Interviewer: The target is a Ferritin/DPS domain-containing protein: MHNNVFDLPELTRVGSSNPFSTTDSSISRLEGMNKLISGNSLEHILCGVQANLELLHIKAKNYHWNVSGAGFQGVHGMFDELEDYARETGDRVAERMRYHCIKVDATASSYLSCAWFREGSADLDMDGMLSDMCMTLMCIIEKMDEFDSDLCTYPVDQSMLQEINEGLGKFCYFVKSNMSHSSGDVSY

The starting minibinder is: SGFALAQKLYDFAVEQGDKEAADAVPATYWNLRLALGGRKKVSEEELIAAFEAEEVLRKLEKKMQ

Structure prediction before any mutation:
Amino acid sequence: MHNNVFDLPELTRVGSSNPFSTTDSSISRLEGMNKLISGNSLEHILCGVQANLELLHIKAKNYHWNVSGAGFQGVHGMFDELEDYARETGDRVAERMRYHCIKVDATASSYLSCAWFREGSADLDMDGMLSDMCMTLMCIIEKMDEFDSDLCTYPVDQSMLQEINEGLGKFCYFVKSNMSHSSGDVSY
Amino acid sequence: SGFALAQKLYDFAVEQGDKEAADAVPATYWNLRLALGGRKKVSEEELIAAFEAEEVLRKLEKKMQ
């Protein structure tokens, strides 16, 4: 129902007007109220997450192709698994957007305009690729954590994004476990 | 936010070519997040304290080699 805000008791008064001309300003007020009630719209959140999973896919493939050095086969394979995860979850978010009748702007320029992190560099050594990927995964996790409370009225979408966030955390653990600075095994 | 500080420190370490520090930032942030029982927001104070502790651990690990 549009324009419920104008079912006001004043409309029953003699001399009270219901100006037809206020319909457009009523729409503007309703849009302003929705912005005040909600921090980020479902569309904004899904678009941002979808775009950054596609950018993660690209970065993971960049590092999968370009990594070299000791431990190559393990790290090369892990970046391939991360690439697959990003591609599959990016598709999952895009299809959920279509469920909501939200068009997916699936262009490189649109994805880059939505970026939360920088693109990868093929010139990094293995440790550089690992540390950059760890920062990238944490960046996406942090952004999704920020959006979580905005999704409390969309429990299915919230659940989907929480599941994806958990999977990104698993890959963060994998990446960290390949870093030469991993100190998690040091006992006090 | 603690992560915003972590990003700035990482960017600075990379700019300086300090590979040891660049590796330490993400590892330290992740370990801190785990130690806080999965709390999603890490404060700047907690991150600074974790960095101070991690610098000691890194030095000790290097001396043992």
């Amino acid at each position: 129902m549009h324009n419920n805000v104008f079912d006001l008791p004043e409309l029953t008064r003699v001399g009270s007007s219901n100006p037809f001309s206020t319909t457009d300003s009523s729409i503007s007020r309703l849009e302003g109220m929705n912005k005040l009630i909600s921090g980020n719209s479902l569309e904004h959140i899904l678009c941002g997450v979808q775009a950054n999973l596609e950018l993660l896919h690209i970065k993971a493939k960049n590092y999968h192709w370009n990594v070299s050095g000791a431990g190559f086969q393990g790290v090369h394979g892990m970046f391939d698994e991360l690439e697959d995860y990003a591609r599959e979850t990016g598709d999952r978010v895009a299809e959920r957007m279509r469920y909501h009748c939200i068009k997916v702007d699936a262009t490189a320029s649109s994805y880059l305009s939505c970026a939360w992190f920088r693109e990868g560099s093929a010139d990094l050594d293995m440790d550089g690729m690992l540390s950059d990927m760890c920062m990238t995964l944490m960046c996406i996790i942090e952004k999704m954590d920020e959006f979580d409370s905005d999704l409390c009225t969309y429990p299915v979408d919230q659940s989907m994004l929480q599941e994806i966030n958990e999977g990104l955390g698993k890959f963060c653990y994998f990446v960290k476990s390949n870093m030469s600075h991993s100190s998690g095994d040091v006992s006090y | 936010s603690g992560f915003a500080l972590a990003q700035k420190l990482y960017d600075f370490a990379v700019e300086q070519g300090d590979k040891e520090a660049a590796d330490a930032v993400p590892a330290t942030y992740w370990n801190l997040r785990l130690a806080l029982g999965g709390r999603k927001k890490v404060s700047e104070e907690e991150l600074i304290a974790a960095f101070e502790a991690e610098e000691v651990l890194r030095k000790l690990e290097k001396k043992m080699q």

Designer: All structures and binding changes here are computed predictions, not measurements.

Interviewer: Is D23Y likely to make the binder stickier toward the target?

Designer: No, likely about unchanged, so the starting design remains our reference. Binder Asp23, on helix 2, lies against target Met179 and Met179's near neighbor His181, close to the like charge of target Asp127. Tyrosine removes that charge and rests against all of these plus target Ser180, without a clear benefit.

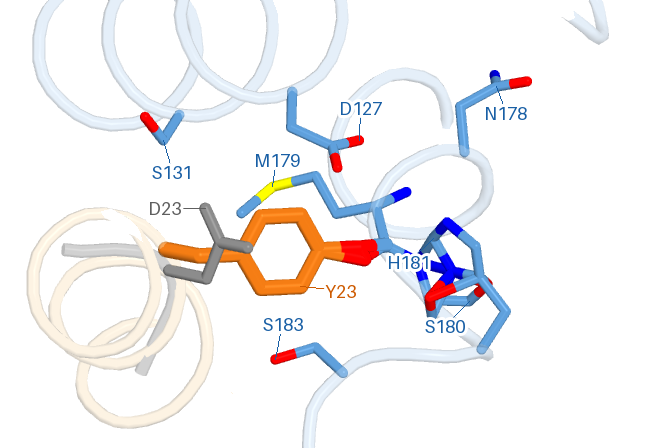
D23Y near target Asp127, Met179, Ser180 and His181, with the old side chain gray, the new one orange and target residues blue. In every panel, a dashed line is a polar contact in that particular model; the discussion ignores those that don't recur across predictions.

Interviewer: Does F3G raise, lower or preserve binding?

Designer: It lowers predicted binding sharply. Binder Phe3, on helix 1, covers target Met135, Met138, Cys139 and Glu142. With glycine, the binder cannot be placed reliably. I infer that this largely nonpolar patch needs a substantial side chain, and glycine may also loosen the helix.

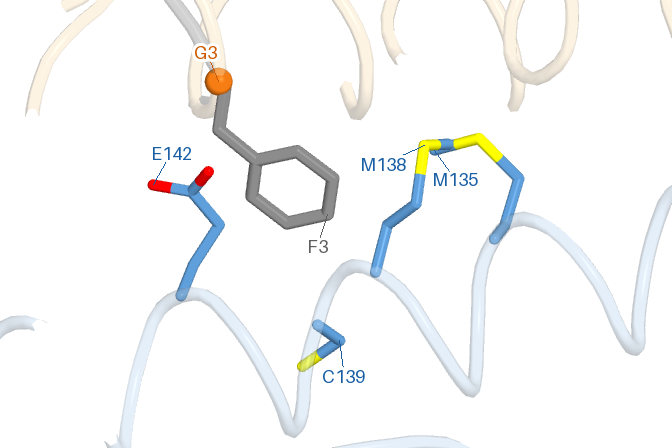
F3G laid onto the reference pose, beside target Met135, Met138, Cys139 and Glu142.

Interviewer: Is the Y10N+Y29H mutant going to bind worse?

Designer: Yes, far worse in the prediction. Binder Tyr10 lies against target Met135 and hydrogen-bonds to Ser131 and the backbone of Asp132. Binder Tyr29 leans on target Met138 and hydrogen-bonds to Glu142. The mutant has no trustworthy docked position. Its shorter side chains may lack the reach, but I cannot divide the blame between them.

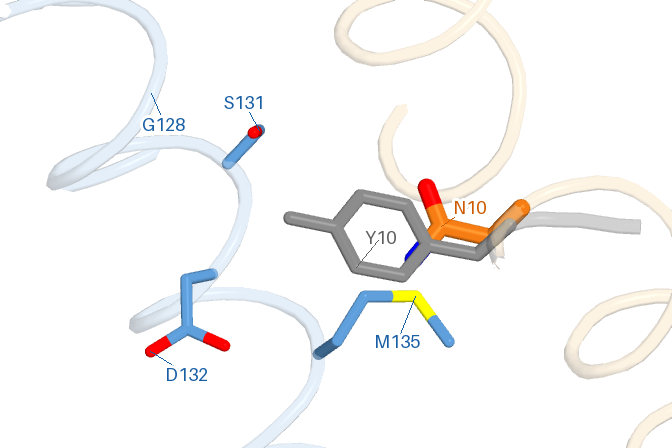
Y10N laid onto the reference pose, near target Ser131, Asp132 and Met135.

Interviewer: Is V25M+W30K likely to make the binder stickier?

Designer: No, likely much less sticky. Binder Val25 only grazes target Met135, whereas binder Trp30 nestles among target Met138, Ile141, Gly169, Cys172 and Lys176. The mutant's placement is uncertain. Putting lysine into that mostly hydrophobic site, beside another positive charge, is the plausible culprit, though neither replacement is tested alone.

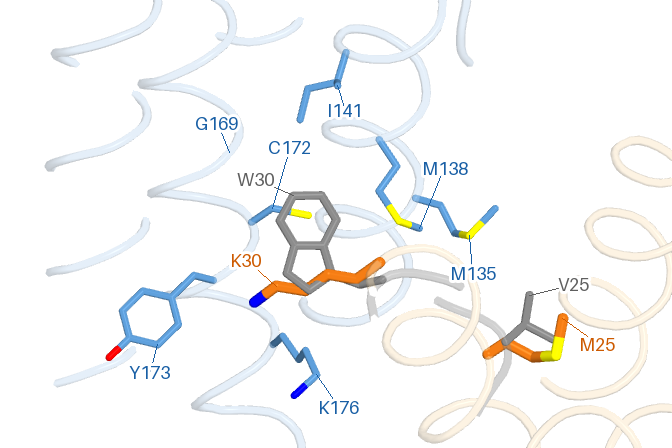
V25M+W30K laid onto the reference pose, with target Met135, Met138, Ile141, Cys172 and Lys176.

Interviewer: Tell me whether D23L raises, lowers or preserves binding.

Designer: It raises predicted binding, and this mutant becomes the reference. Binder Leu23 keeps the contacts with target Met179 and His181 and meets Asp127 without repulsion, although binder Glu54 loses its hydrogen bond to target Ser183. Tyrosine also removes the charge without helping, so leucine's smaller, aliphatic shape probably matters too.

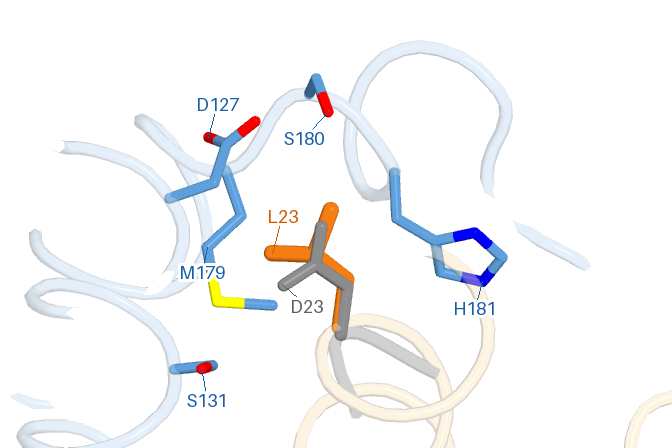
D23L beside target Asp127, Met179 and His181.

Interviewer: Will the E54K mutant bind worse?

Designer: No, it is expected to bind about equally, and the reference stays. Binder Glu54, in a loop, now only brushes target His181. Lysine brushes target Val186 instead, and the binder shifts. Such light contact may explain why reversing the charge matters little.

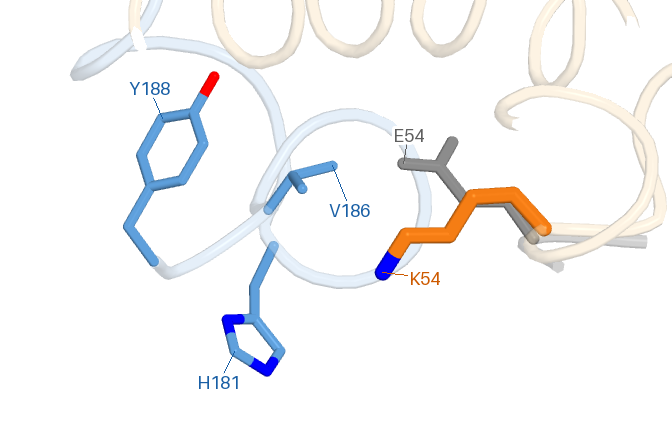
E54K with target His181, Val186 and Tyr188.

Interviewer: Should F3Y+K41N make the binder stickier?

Designer: No, likely far less sticky. Binder Tyr3 retains target Met138, Cys139 and Glu142 but loses Met135, while binder position 41 trades a faint contact with target Glu146 for one with Glu142. The binder moves, its Lys40 reaching target Asp145 and its Tyr29 no longer resting against target Glu142. The added hydroxyl may suit the nonpolar patch poorly, but K41N could contribute.

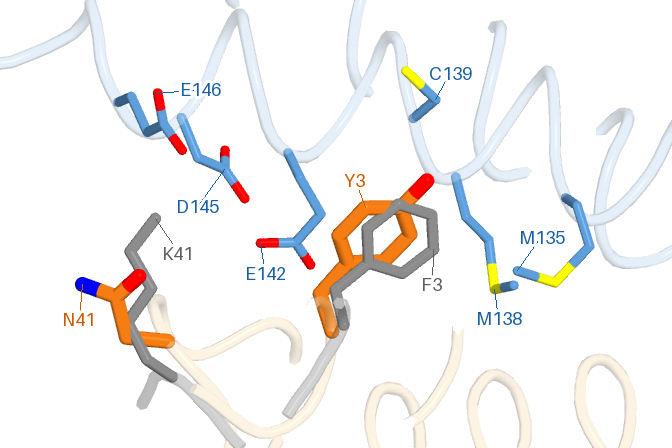
F3Y+K41N with target Met135, Met138, Cys139, Glu142 and Glu146.

Interviewer: Does Y29A raise, lower or preserve binding?

Designer: It lowers modelled binding. Alanine on binder helix 2 still touches target Met138, but gives up both the packing and the hydrogen bond with target Glu142. That suggests tyrosine's reach to the glutamate is valuable.

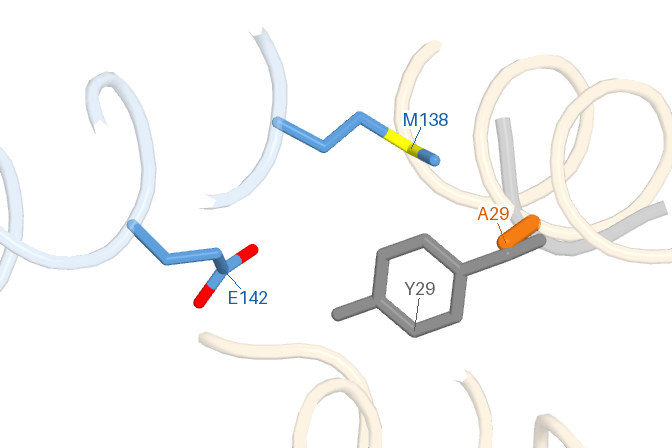
Y29A beside target Met138 and Glu142.

Interviewer: Is A22Q+R39K going to bind worse?

Designer: No, it is predicted to bind better, and both replacements enter the reference. Binder position 22 skims target Ser131 before and after, and binder loop position 39 has no consistent partner in this comparison. The contacts do not explain the gain or show which replacement supplies it.

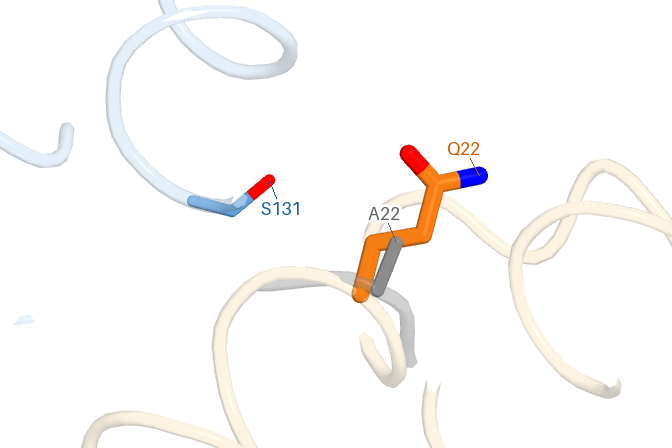
A22Q near target Ser131.

Interviewer: Is D11W+K40R likely to be stickier?

Designer: No, likely less sticky. Binder Asp11, on helix 1, forms a salt bridge with target Arg118, whereas tryptophan merely lies against it. Binder position 40 has no lasting contact either way. Losing the charge pair is the simpler explanation, although the replacements come together.

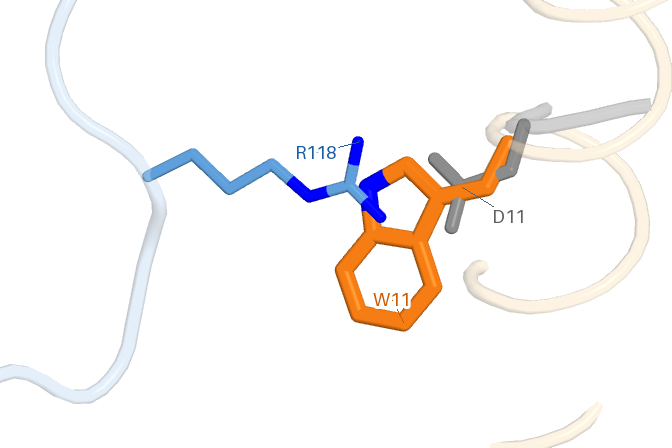
D11W beside target Arg118.

Interviewer: Would L32M raise, lower or preserve binding?

Designer: It lowers computed binding. Neither leucine nor methionine at this spot on binder helix 2 steadily engages the target, so the contacts leave the loss unexplained.

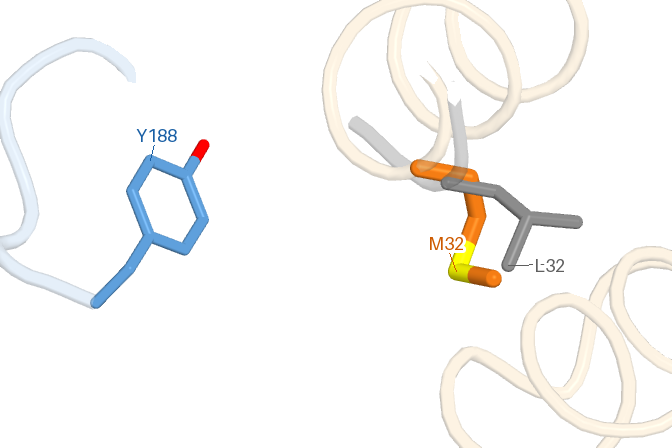
L32M with target Tyr188.

Interviewer: Is the A53K mutant going to bind worse?

Designer: No, better by prediction, making it the new reference. Position 53, on binder helix 3, has no regular target partner with either side chain. Elsewhere, binder Leu23 picks up target Ser180, and binder Pro26 picks up target Met179. The benefit may therefore be indirect.

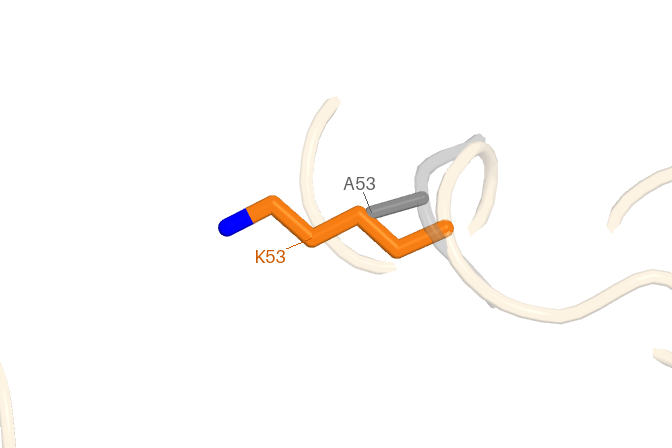
A53K, with no target residue close enough to be drawn.

Interviewer: Is E54S+M64A likely to make the binder stickier?

Designer: No, likely much the same, so neither replacement is kept. In the current reference, binder Glu54 hydrogen-bonds to target His181 and Ser183, and serine loses those bonds. Binder position 64, on helix 4, makes no persistent contact either way. The newly gained contacts of binder Leu23 and Pro26 also vanish, suggesting that they and the Glu54 bonds are dispensable.

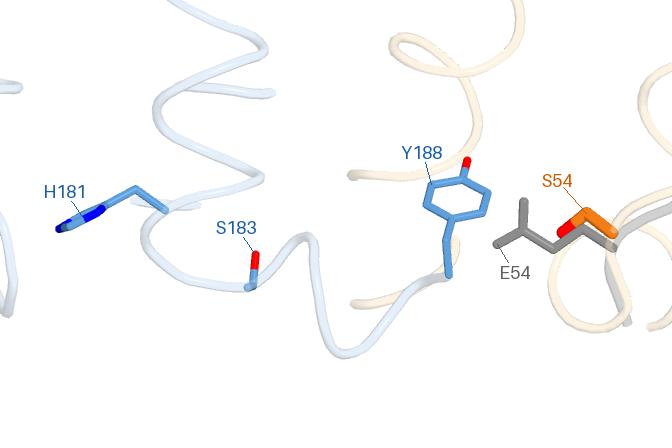
E54S with target His181, Ser183 and Tyr188.

Interviewer: Does Q22S raise, lower or preserve binding?

Designer: It lowers predicted binding. Glutamine and serine both just graze target Ser131. Binder Leu23 loses target Ser180, but the previous mutant tolerates that. Glutamine seems useful here for a reason the contacts do not reveal.

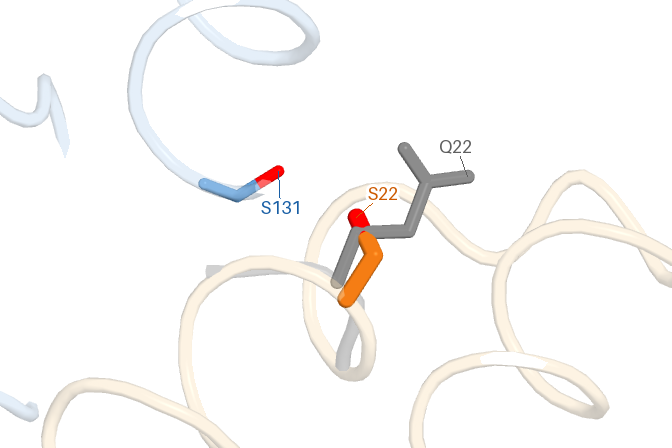
Q22S near target Ser131.

Interviewer: Will Q22H+Y29I bind worse?

Designer: Yes, it is modelled as far worse. Binder His22 gains contact with target Asp127 and a hydrogen bond to Ser131, and binder Tyr10 adds packing against target Asp132. However, binder Ile29 keeps only target Met138, losing Glu142, while binder Trp30 loses target Ile141 and binder Leu23 loses target Ser180. The missing glutamate contact echoes Y29A, though histidine may share responsibility.

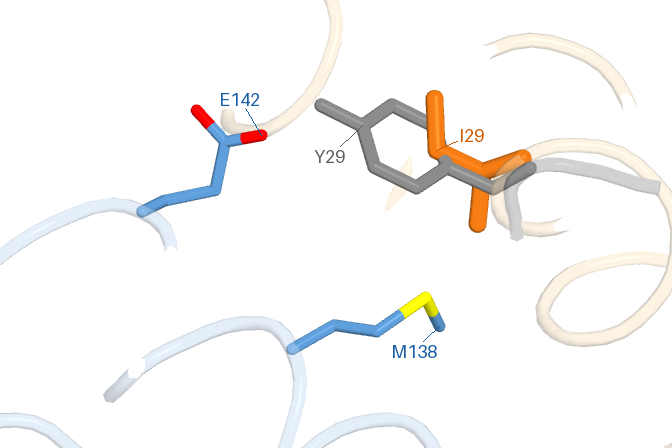
Y29I beside target Met138 and Glu142.

Interviewer: Which design comes out best overall?

Designer: The one carrying A22Q+D23L+R39K+A53K, predicted to bind far better than the start: SGFALAQKLYDFAVEQGDKEAQLAVPATYWNLRLALGGKKKVSEEELIAAFEKEEVLRKLEKKMQ

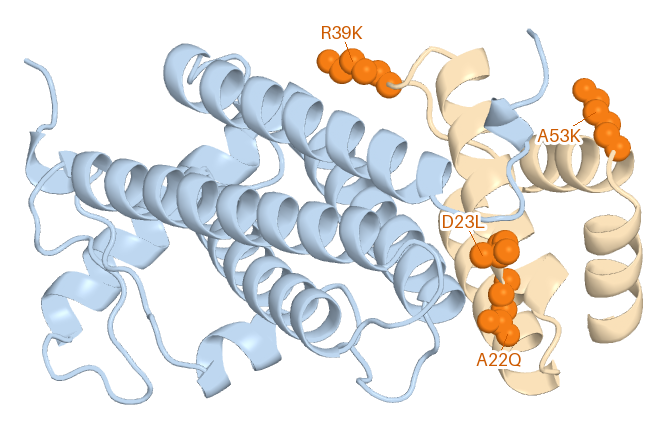
The whole final complex, with the target pale blue, the binder pale orange and the side chains changed by A22Q+D23L+R39K+A53K as orange spheres.

Interviewer: What does this target want from a binder?

Designer: The predictions favor aromatic side chains over the surface around target Met135 and Met138. Binder Phe3 and Trp30 supply nonpolar bulk, while binder Tyr10 and Tyr29 combine packing with hydrogen bonds to target Ser131 and Glu142. The evidence is cleanest for Phe3 and Tyr29, which are each replaced alone.

Around that core, they favor binder Leu23 beside target Asp127, and complementary charges: binder Asp11 with target Arg118, binder Lys19 with target Asp125, and binder Arg33 with target Glu142 and Asp145. Binder Lys39 also pairs with target Asp148 in the final model, though none of these bridges is tested in isolation. Binder Gln22 and Lys53 are favored without a clear contact explanation, and binder position 54 tolerates change.

The predictions argue against shrinking the binder's core aromatics, putting a charge or hydroxyl into the nonpolar sites at its positions 30 and 3, or giving up its acid opposite target Arg118.